Review of a minibinder against a bacterial dienelactone hydrolase domain-containing protein

The starting design is an 85-residue minibinder that meets its target, a bacterial dienelactone hydrolase domain-containing protein, with two helices and a C-terminal tail.

Target sequence: MRLQTVASALLFAAAPIAMADNQLPSIGHETVIVPSGARRLKAFLWTPPRTGPFPAVLFNHGSGGADAAHTAGLPITEAAEKLAPLFLKHGYAFLYLFRRGQGLSADQGSFMQDILQREERTKGKDVRQHLQFSLLTTDHLDDVTSALSFLKTAPAIDARRIAIAGHSFGGQLTLLAAERDNTLRAAVAFAAGAGSWERSPELRKRLLTAVDNAKAPIMLVQAANDYSTAPSRALADELDRLHKPYLLKIYPPVGQTPDNGHNFVYTGINQWENDVFRFLDEHLKH

Starting design: GFSYELESDDSGSSFKLVVRNDDAGGGSDSSVVLSAEADDKADLVDALYDLMKIAMASKYIDELMEVARDVAKEADVDVDIADFY

Folding the sequences together gives this model.
Amino acid sequence: MRLQTVASALLFAAAPIAMADNQLPSIGHETVIVPSGARRLKAFLWTPPRTGPFPAVLFNHGSGGADAAHTAGLPITEAAEKLAPLFLKHGYAFLYLFRRGQGLSADQGSFMQDILQREERTKGKDVRQHLQFSLLTTDHLDDVTSALSFLKTAPAIDARRIAIAGHSFGGQLTLLAAERDNTLRAAVAFAAGAGSWERSPELRKRLLTAVDNAKAPIMLVQAANDYSTAPSRALADELDRLHKPYLLKIYPPVGQTPDNGHNFVYTGINQWENDVFRFLDEHLKH
Amino acid sequence: GFSYELESDDSGSSFKLVVRNDDAGGGSDSSVVLSAEADDKADLVDALYDLMKIAMASKYIDELMEVARDVAKEADVDVDIADFY
């Protein structure tokens, strides 16, 4: 039993009503190391304060984040700390991976936005977009795959009940990982491709191919005022055409701007929580 | 809130940008979030990417992204804000 969970076993005798759990999930986490080739990526692992093994969700952050010079990981650690209580409350272990060059893994590679900025400056926007696509489909997907391998071997985790979720660039990674790993029980993509779908034919083709090949049920989630809802609608249309299990949710506008809509995973939790956890429960708890 | 001052030369090819936190206690230098001198539009785009990195590291992300968008519009430069996510 982890240090943060030692004191709580007695309270679960009444858990026949999950909503009657008067012991809120512990906010405490363990910082773990996810090997990714020669890299040592940091991640946060939260586990419910009871005996496992647990179903688990890997969460994939977007392409932004603090560089190492600016209180490394502050915005990304706040996202993890905001999301983790929701997953614990619903009975899931929660792994938040800091991918290479970002957040708590800032020492494990270059920040991808610095790489992209330099490429744009020297070679223009089309070459920058192609480089972003390459980073998505190689480097950062390898990090996600490594985090899934970590979860499958973690003692507290039921390796047969793993789902994946992600936001923006991390939502794209979520769909690519669902293609690559047929053992995943569900995938939830928040705002995947909303900024880059319209400008990147190769991304559109790649994500359509990913949902063609993925075995897991896929949930596609956006706010109506995101930069574009075309990616979720097109991916849902493709899944529907193939008679594959999916759920599409386009919520009413969140806030005033496209940025507000794009970031609703963190700021609009009350909109999506019930729908997303119903979807996860259906596929991980049956 | 946040405000900015953008000065350009007569040809619209070089710039001076200052971004301020209006709520930071009225001080001139203590209110500055970003100050950049750009010799061309590519330098200004670099400064706007630096502003967006600052925005992503703060609780003021929406306000600072709006400033970046407004500066890009005024200077007639193209910044891929949506791809930054």

All structures and outcomes here are computed, not measured, with effects on binding inferred from how the interfaces of predicted complexes score.

The binder's first helix lies against a polar, helical part of the target. Its Asp43 and Asp46 form salt bridges with target Arg121, its Tyr49 rests against target Gln117, Glu120 and Arg128, and its Lys53 pairs with target Asp114. On the second helix, Asp62 hydrogen-bonds to target Asn260 and Arg69 pairs with target Asp259. The tail runs from Asp78, beside target Lys125, to Phe84 and Tyr85, both hydrogen-bonded to target Ser63.

1. The mutant A42I, D46N, Y49S scores far below the starting design. In the binder's first helix, Asp46 bonds to target Gln117 and Arg121, Tyr49 hydrogen-bonds to target Glu120 and Arg128, and Ala42 only grazes Arg121. Asparagine removes a charge and serine removes a ring and its reach. Either could be costly, but the swaps come together and the mutant has no reliable predicted pose.

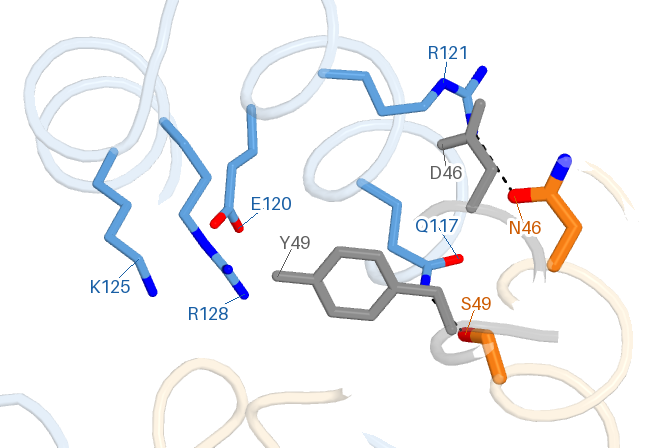
Binder swaps Y49S and D46N near target Gln117, Glu120, Arg121 and Arg128, with old side chains gray, new ones orange and target residues blue. Dashes in these pictures mark polar contacts in a single prediction; the text goes by what most predictions agree on, which may be fewer bonds.

2. Combining A42H, D46K and F84M also puts the score far below the start. Lysine brings a positive charge to where binder Asp46 pairs with target Arg121, so repulsion is plausible, and histidine adds bulk near the same arginine. In the tail, methionine replaces the Phe84 that leans on target Gln113. The new contacts are uncertain, and no single swap can be blamed.

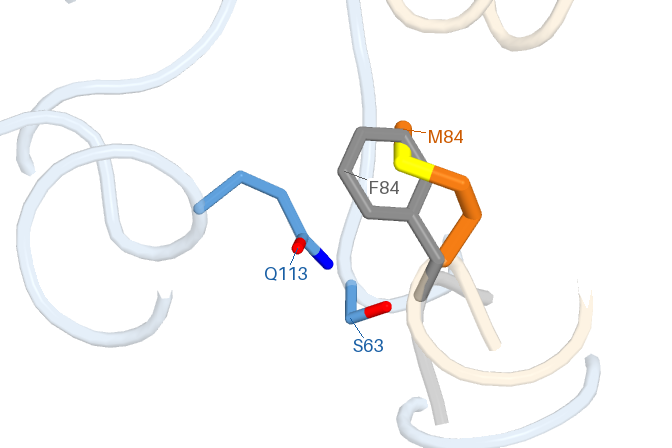
Binder swap F84M beside target Ser63 and Gln113.

3. Y85I alone scores below the starting design. The binder's last residue lies against target Tyr227, His262 and Asn263 and hydrogen-bonds to Asp259 and Asn263. Isoleucine is hydrophobic but has neither the flat ring nor the hydroxyl, which probably makes it a poorer match for this partly aromatic, partly polar site. The prediction does not settle where it sits.

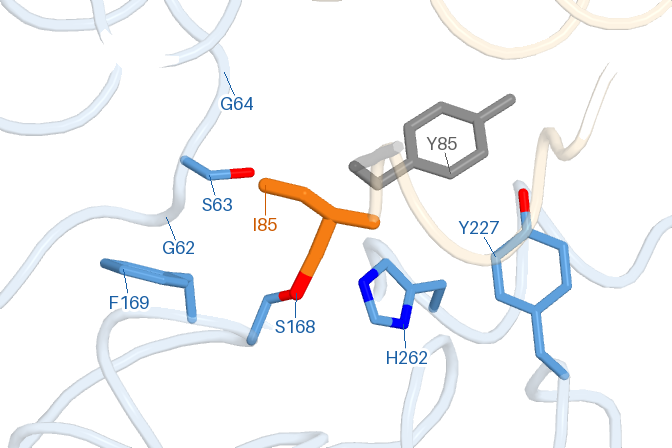
Binder swap Y85I among target Ser63, Ser168, Tyr227 and His262.

4. With D78E, V79A and Y85F, the score falls far below the start. All are in the binder's tail: Asp78 contacts target Lys125, Val79 brushes it, and Tyr85 bonds to target Asp259 and Asn263. The swaps lengthen the acid, shrink the valine and remove the tyrosine hydroxyl. No dependable pose emerges to show which matters most.

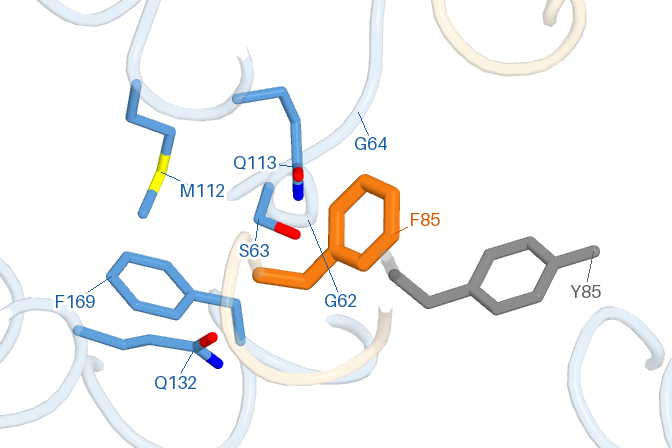
Binder swap Y85F, overlaid on the earlier design's pose, near target Ser63, Gln113, Gln132 and Phe169.

5. The single swap F84D scores far below the starting design. Binder Phe84 packs against target Gln113 and makes backbone hydrogen bonds to Ser63 and Gln113. Aspartate could in principle keep the backbone bonds, so the likelier cost is trading a large nonpolar ring for a small charge that resists burial. Without a trustworthy pose, this remains an inference.

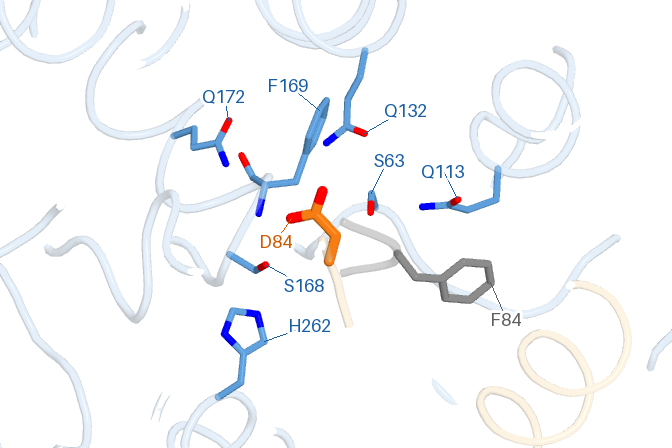
Binder swap F84D, placed on the earlier design's pose, with target Ser63, Gln113, Ser168 and His262.

6. D50G, too, lands far below the start. Binder Asp50 has only a glancing contact with target Gln117, so the contacts do not explain so large a drop, and the mutant cannot be placed with confidence. Glycine tends to destabilize helices, and here it may loosen the one that presents binder Tyr49 and Lys53.

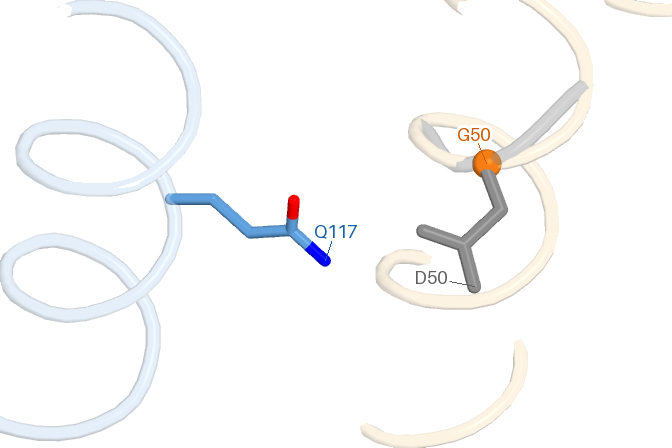
Binder swap D50G next to target Gln117, shown on the earlier design's pose.

7. A mutant carrying D43Q, D46H and D78E scores far below the starting design. Binder Asp43 and Asp46 both pair with target Arg121, and while glutamine and histidine can hydrogen-bond, neither supplies a negative charge. Losing that pairing is a reasonable explanation, although the pose is unresolved and the longer acid beside target Lys125 may contribute.

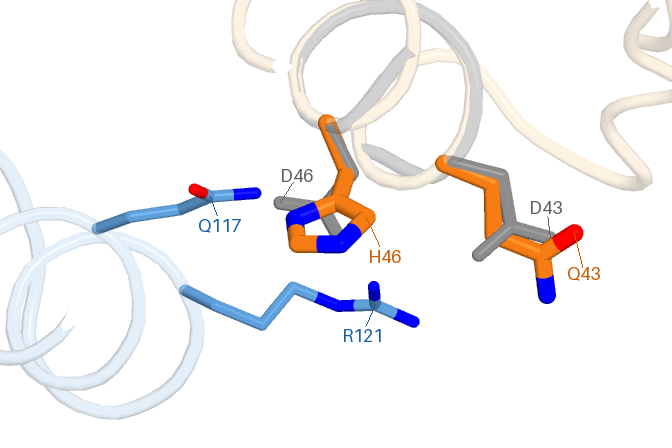
Binder swaps D46H and D43Q, overlaid on the earlier design's pose, with target Gln117 and Arg121.

8. On its own, Y85F scores below the start. Phenylalanine retains the ring but lacks the hydroxyl, which suggests that the hydrogen bonds from binder Tyr85 to target Asp259 and Asn263 are useful, though the new contacts cannot be trusted. The drop is smaller than in mutant 4, implying that D78E, V79A or both add a cost there.

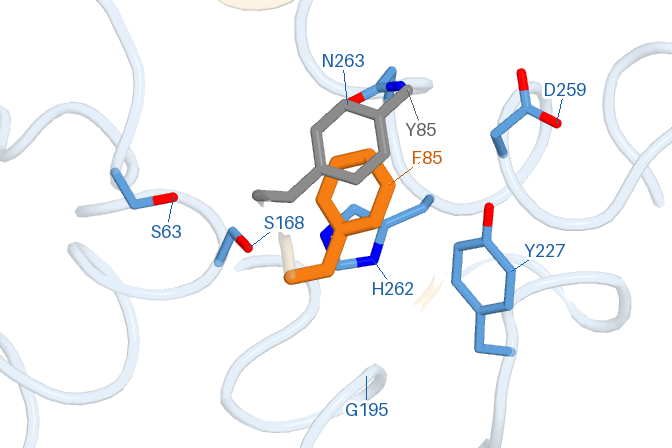
Binder swap Y85F among target Tyr227, Asp259, His262 and Asn263.

9. Together, D43I, D50E and D80P give a score below the starting design's. Isoleucine cannot form the salt bridge from binder Asp43 to target Arg121, while glutamate keeps the charge near target Gln117. Proline constrains the tail and removes an acid lying loosely by target Lys125, Arg128 and Arg199. With no firm pose, these effects cannot be separated.

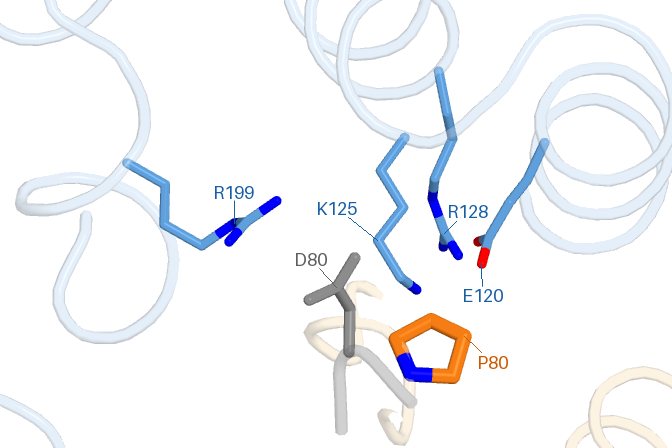
Binder swap D80P, set on the earlier design's pose, near target Lys125, Arg128 and Arg199.

10. The mutant K53M, D78M, D80K scores far below the start. Binder Lys53 lies against target Phe111, pairs with Asp114 and hydrogen-bonds to Gln117, and methionine could replace only the packing. The tail swaps remove two acids and add a positive charge near target Lys125, Arg128 and Arg199. Poorer charge matching probably contributes, though the modelled placement is unreliable.

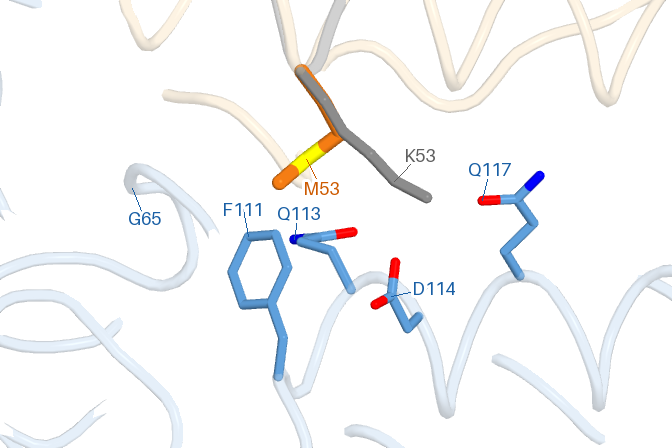
Binder swap K53M, overlaid on the earlier design's pose, with target Phe111, Asp114 and Gln117.

11. F84L by itself comes in below the starting design. Leucine keeps a nonpolar side chain where binder Phe84 meets target Gln113, and it costs less than aspartate does. Its own contacts are undetermined, but the ordering suggests that this position prefers a hydrophobic group, with the larger, flat ring fitting best.

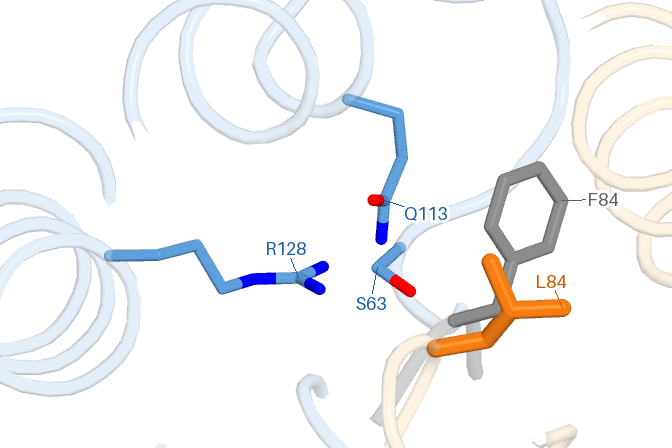
Binder swap F84L beside target Ser63, Gln113 and Arg128.

12. Joining A42Y and D62N to F84L again scores below the start. Tyrosine enlarges binder Ala42 near target Arg121, and asparagine neutralizes binder Asp62, the partner of target Asn260. The pose is uncertain, and since F84L alone gives a broadly similar drop, little can be concluded about the other two swaps.

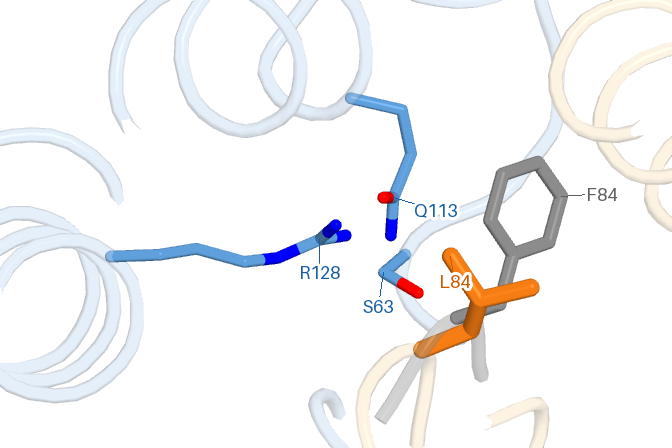
Binder swap F84L with target Ser63, Gln113 and Arg128 drawn around it.

13. The mutant S11D, V18I, A82G scores far above the start and becomes the best design so far, with all three swaps carried forward. Binder positions 11, in a loop, and 18, in the second strand, make no lasting target contact before or after. Binder Ala82 packs against target Gly195 and Tyr227, whereas Gly82 only skims them, along with Ser168 and His262. A smaller, more flexible residue may let the tail settle better, but the other swaps could act through the binder's fold, so none earns the credit alone.

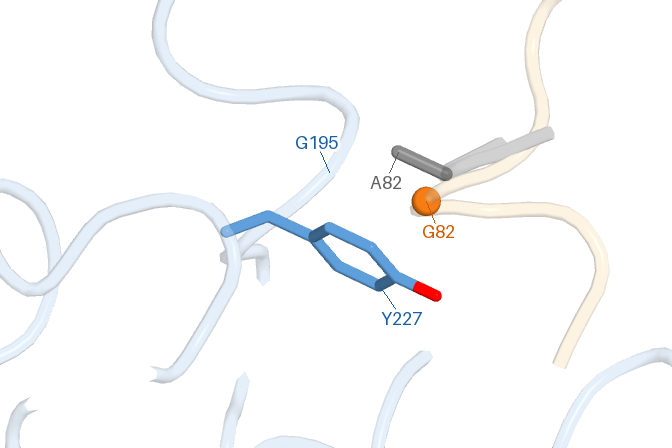
Binder swap A82G beside target Gly195 and Tyr227.

14. Adding S58W, D62H and R69W drops the score far below the best design so far. In that design, binder Asp62 hydrogen-bonds to target Asn260 and Asn263, binder Arg69 rests on target Pro258 and pairs with Asp259, and binder Ser58, in a loop, grazes target Pro75. Tryptophan cannot keep the salt bridge, and the new rings may crowd this polar edge. The mutant has no convincing pose to confirm either idea.

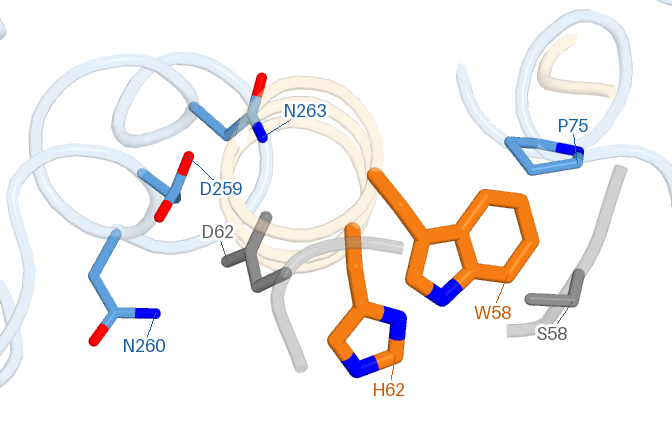
Binder swaps D62H and S58W, placed on the earlier design's pose, with target Pro75, Asp259, Asn260 and Asn263.

15. I61T scores far above the best design so far and is carried forward. Neither isoleucine nor threonine at this position in the binder's second helix makes steady contact with the target. The gains appear elsewhere: binder Lys53 regains its packing on target Phe111, binder Asp78 forms a salt bridge with target Lys125, and binder Ile81 settles against target Tyr227. The effect seems indirect, perhaps because a smaller, more polar side chain shifts how the helices and tail sit together.

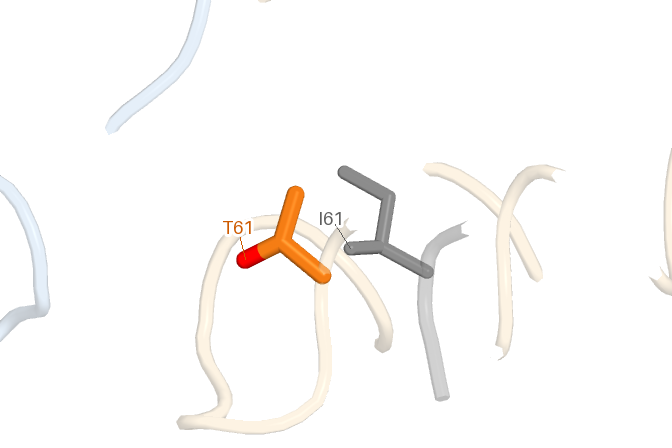
Binder swap I61T, with no target residue near enough to be drawn.

16. With D62Q, the score is below that of the best design so far. Binder Asp62 lies against target Asp259 and hydrogen-bonds to Asn260 and Asn263, while the longer, neutral glutamine keeps only the bond to Asn260. The tail also loses links, from binder Asp78, Val79 and Asp83 to target Lys125, Arg199 and Ser196 respectively. The short acid may therefore help position more of the binder than its own helix.

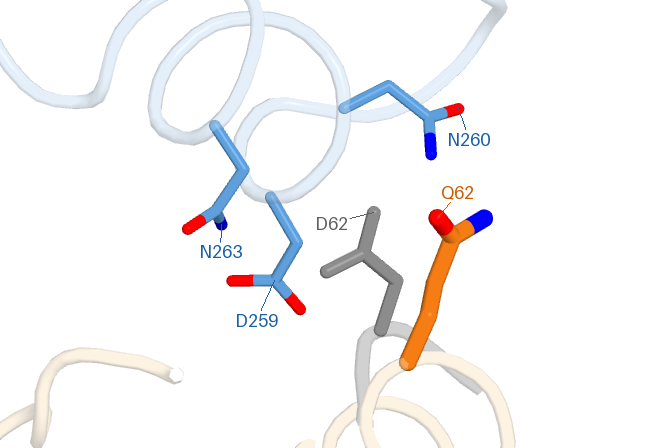
Binder swap D62Q near target Asp259, Asn260 and Asn263.

The best design overall is mutant 15, which carries S11D, V18I, I61T and A82G. It scores far above the start, and its interface is predicted with confidence.

Final design: GFSYELESDDDGSSFKLIVRNDDAGGGSDSSVVLSAEADDKADLVDALYDLMKIAMASKYTDELMEVARDVAKEADVDVDIGDFY

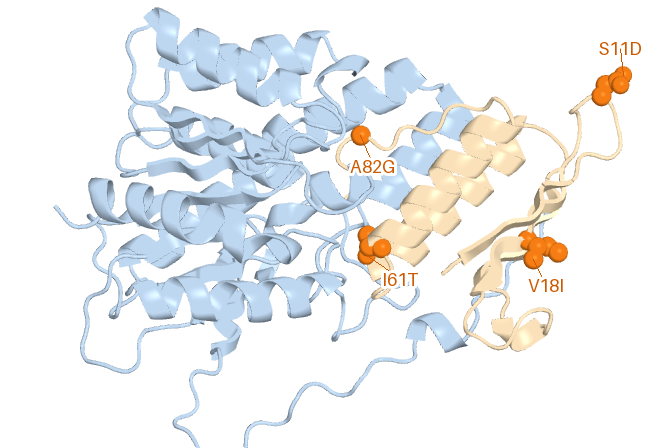
The whole final complex, with the target pale blue, the binder pale orange and side chains that differ from the start as orange spheres.

The predictions favor a binder that matches this target's charges. On the first helix, that means acids at 43 and 46 for target Arg121, tyrosine at 49 for target Glu120 and Arg128, and lysine at 53 for target Asp114. Binder Arg69 answers target Asp259, and binder Asp78 and Asp80 meet the basic patch of target Lys125, Arg128 and Arg199. These preferences rest on modelled contacts and combined swaps. Single swaps give firmer support to aspartate at 62, phenylalanine at 84, tyrosine with its hydroxyl at 85 and, away from direct contact, threonine at 61. Glycine at 82 is favored in the company of binder Asp11 and Ile18.

For predicted binding, the changes to avoid are glycine at helix position 50, an acid or a smaller nonpolar group at 84, and loss of the tyrosine at 85. The combined swaps also argue against neutralizing or reversing the acids that face the target's basic residues, and against bulky rings in place of the second helix's polar contacts.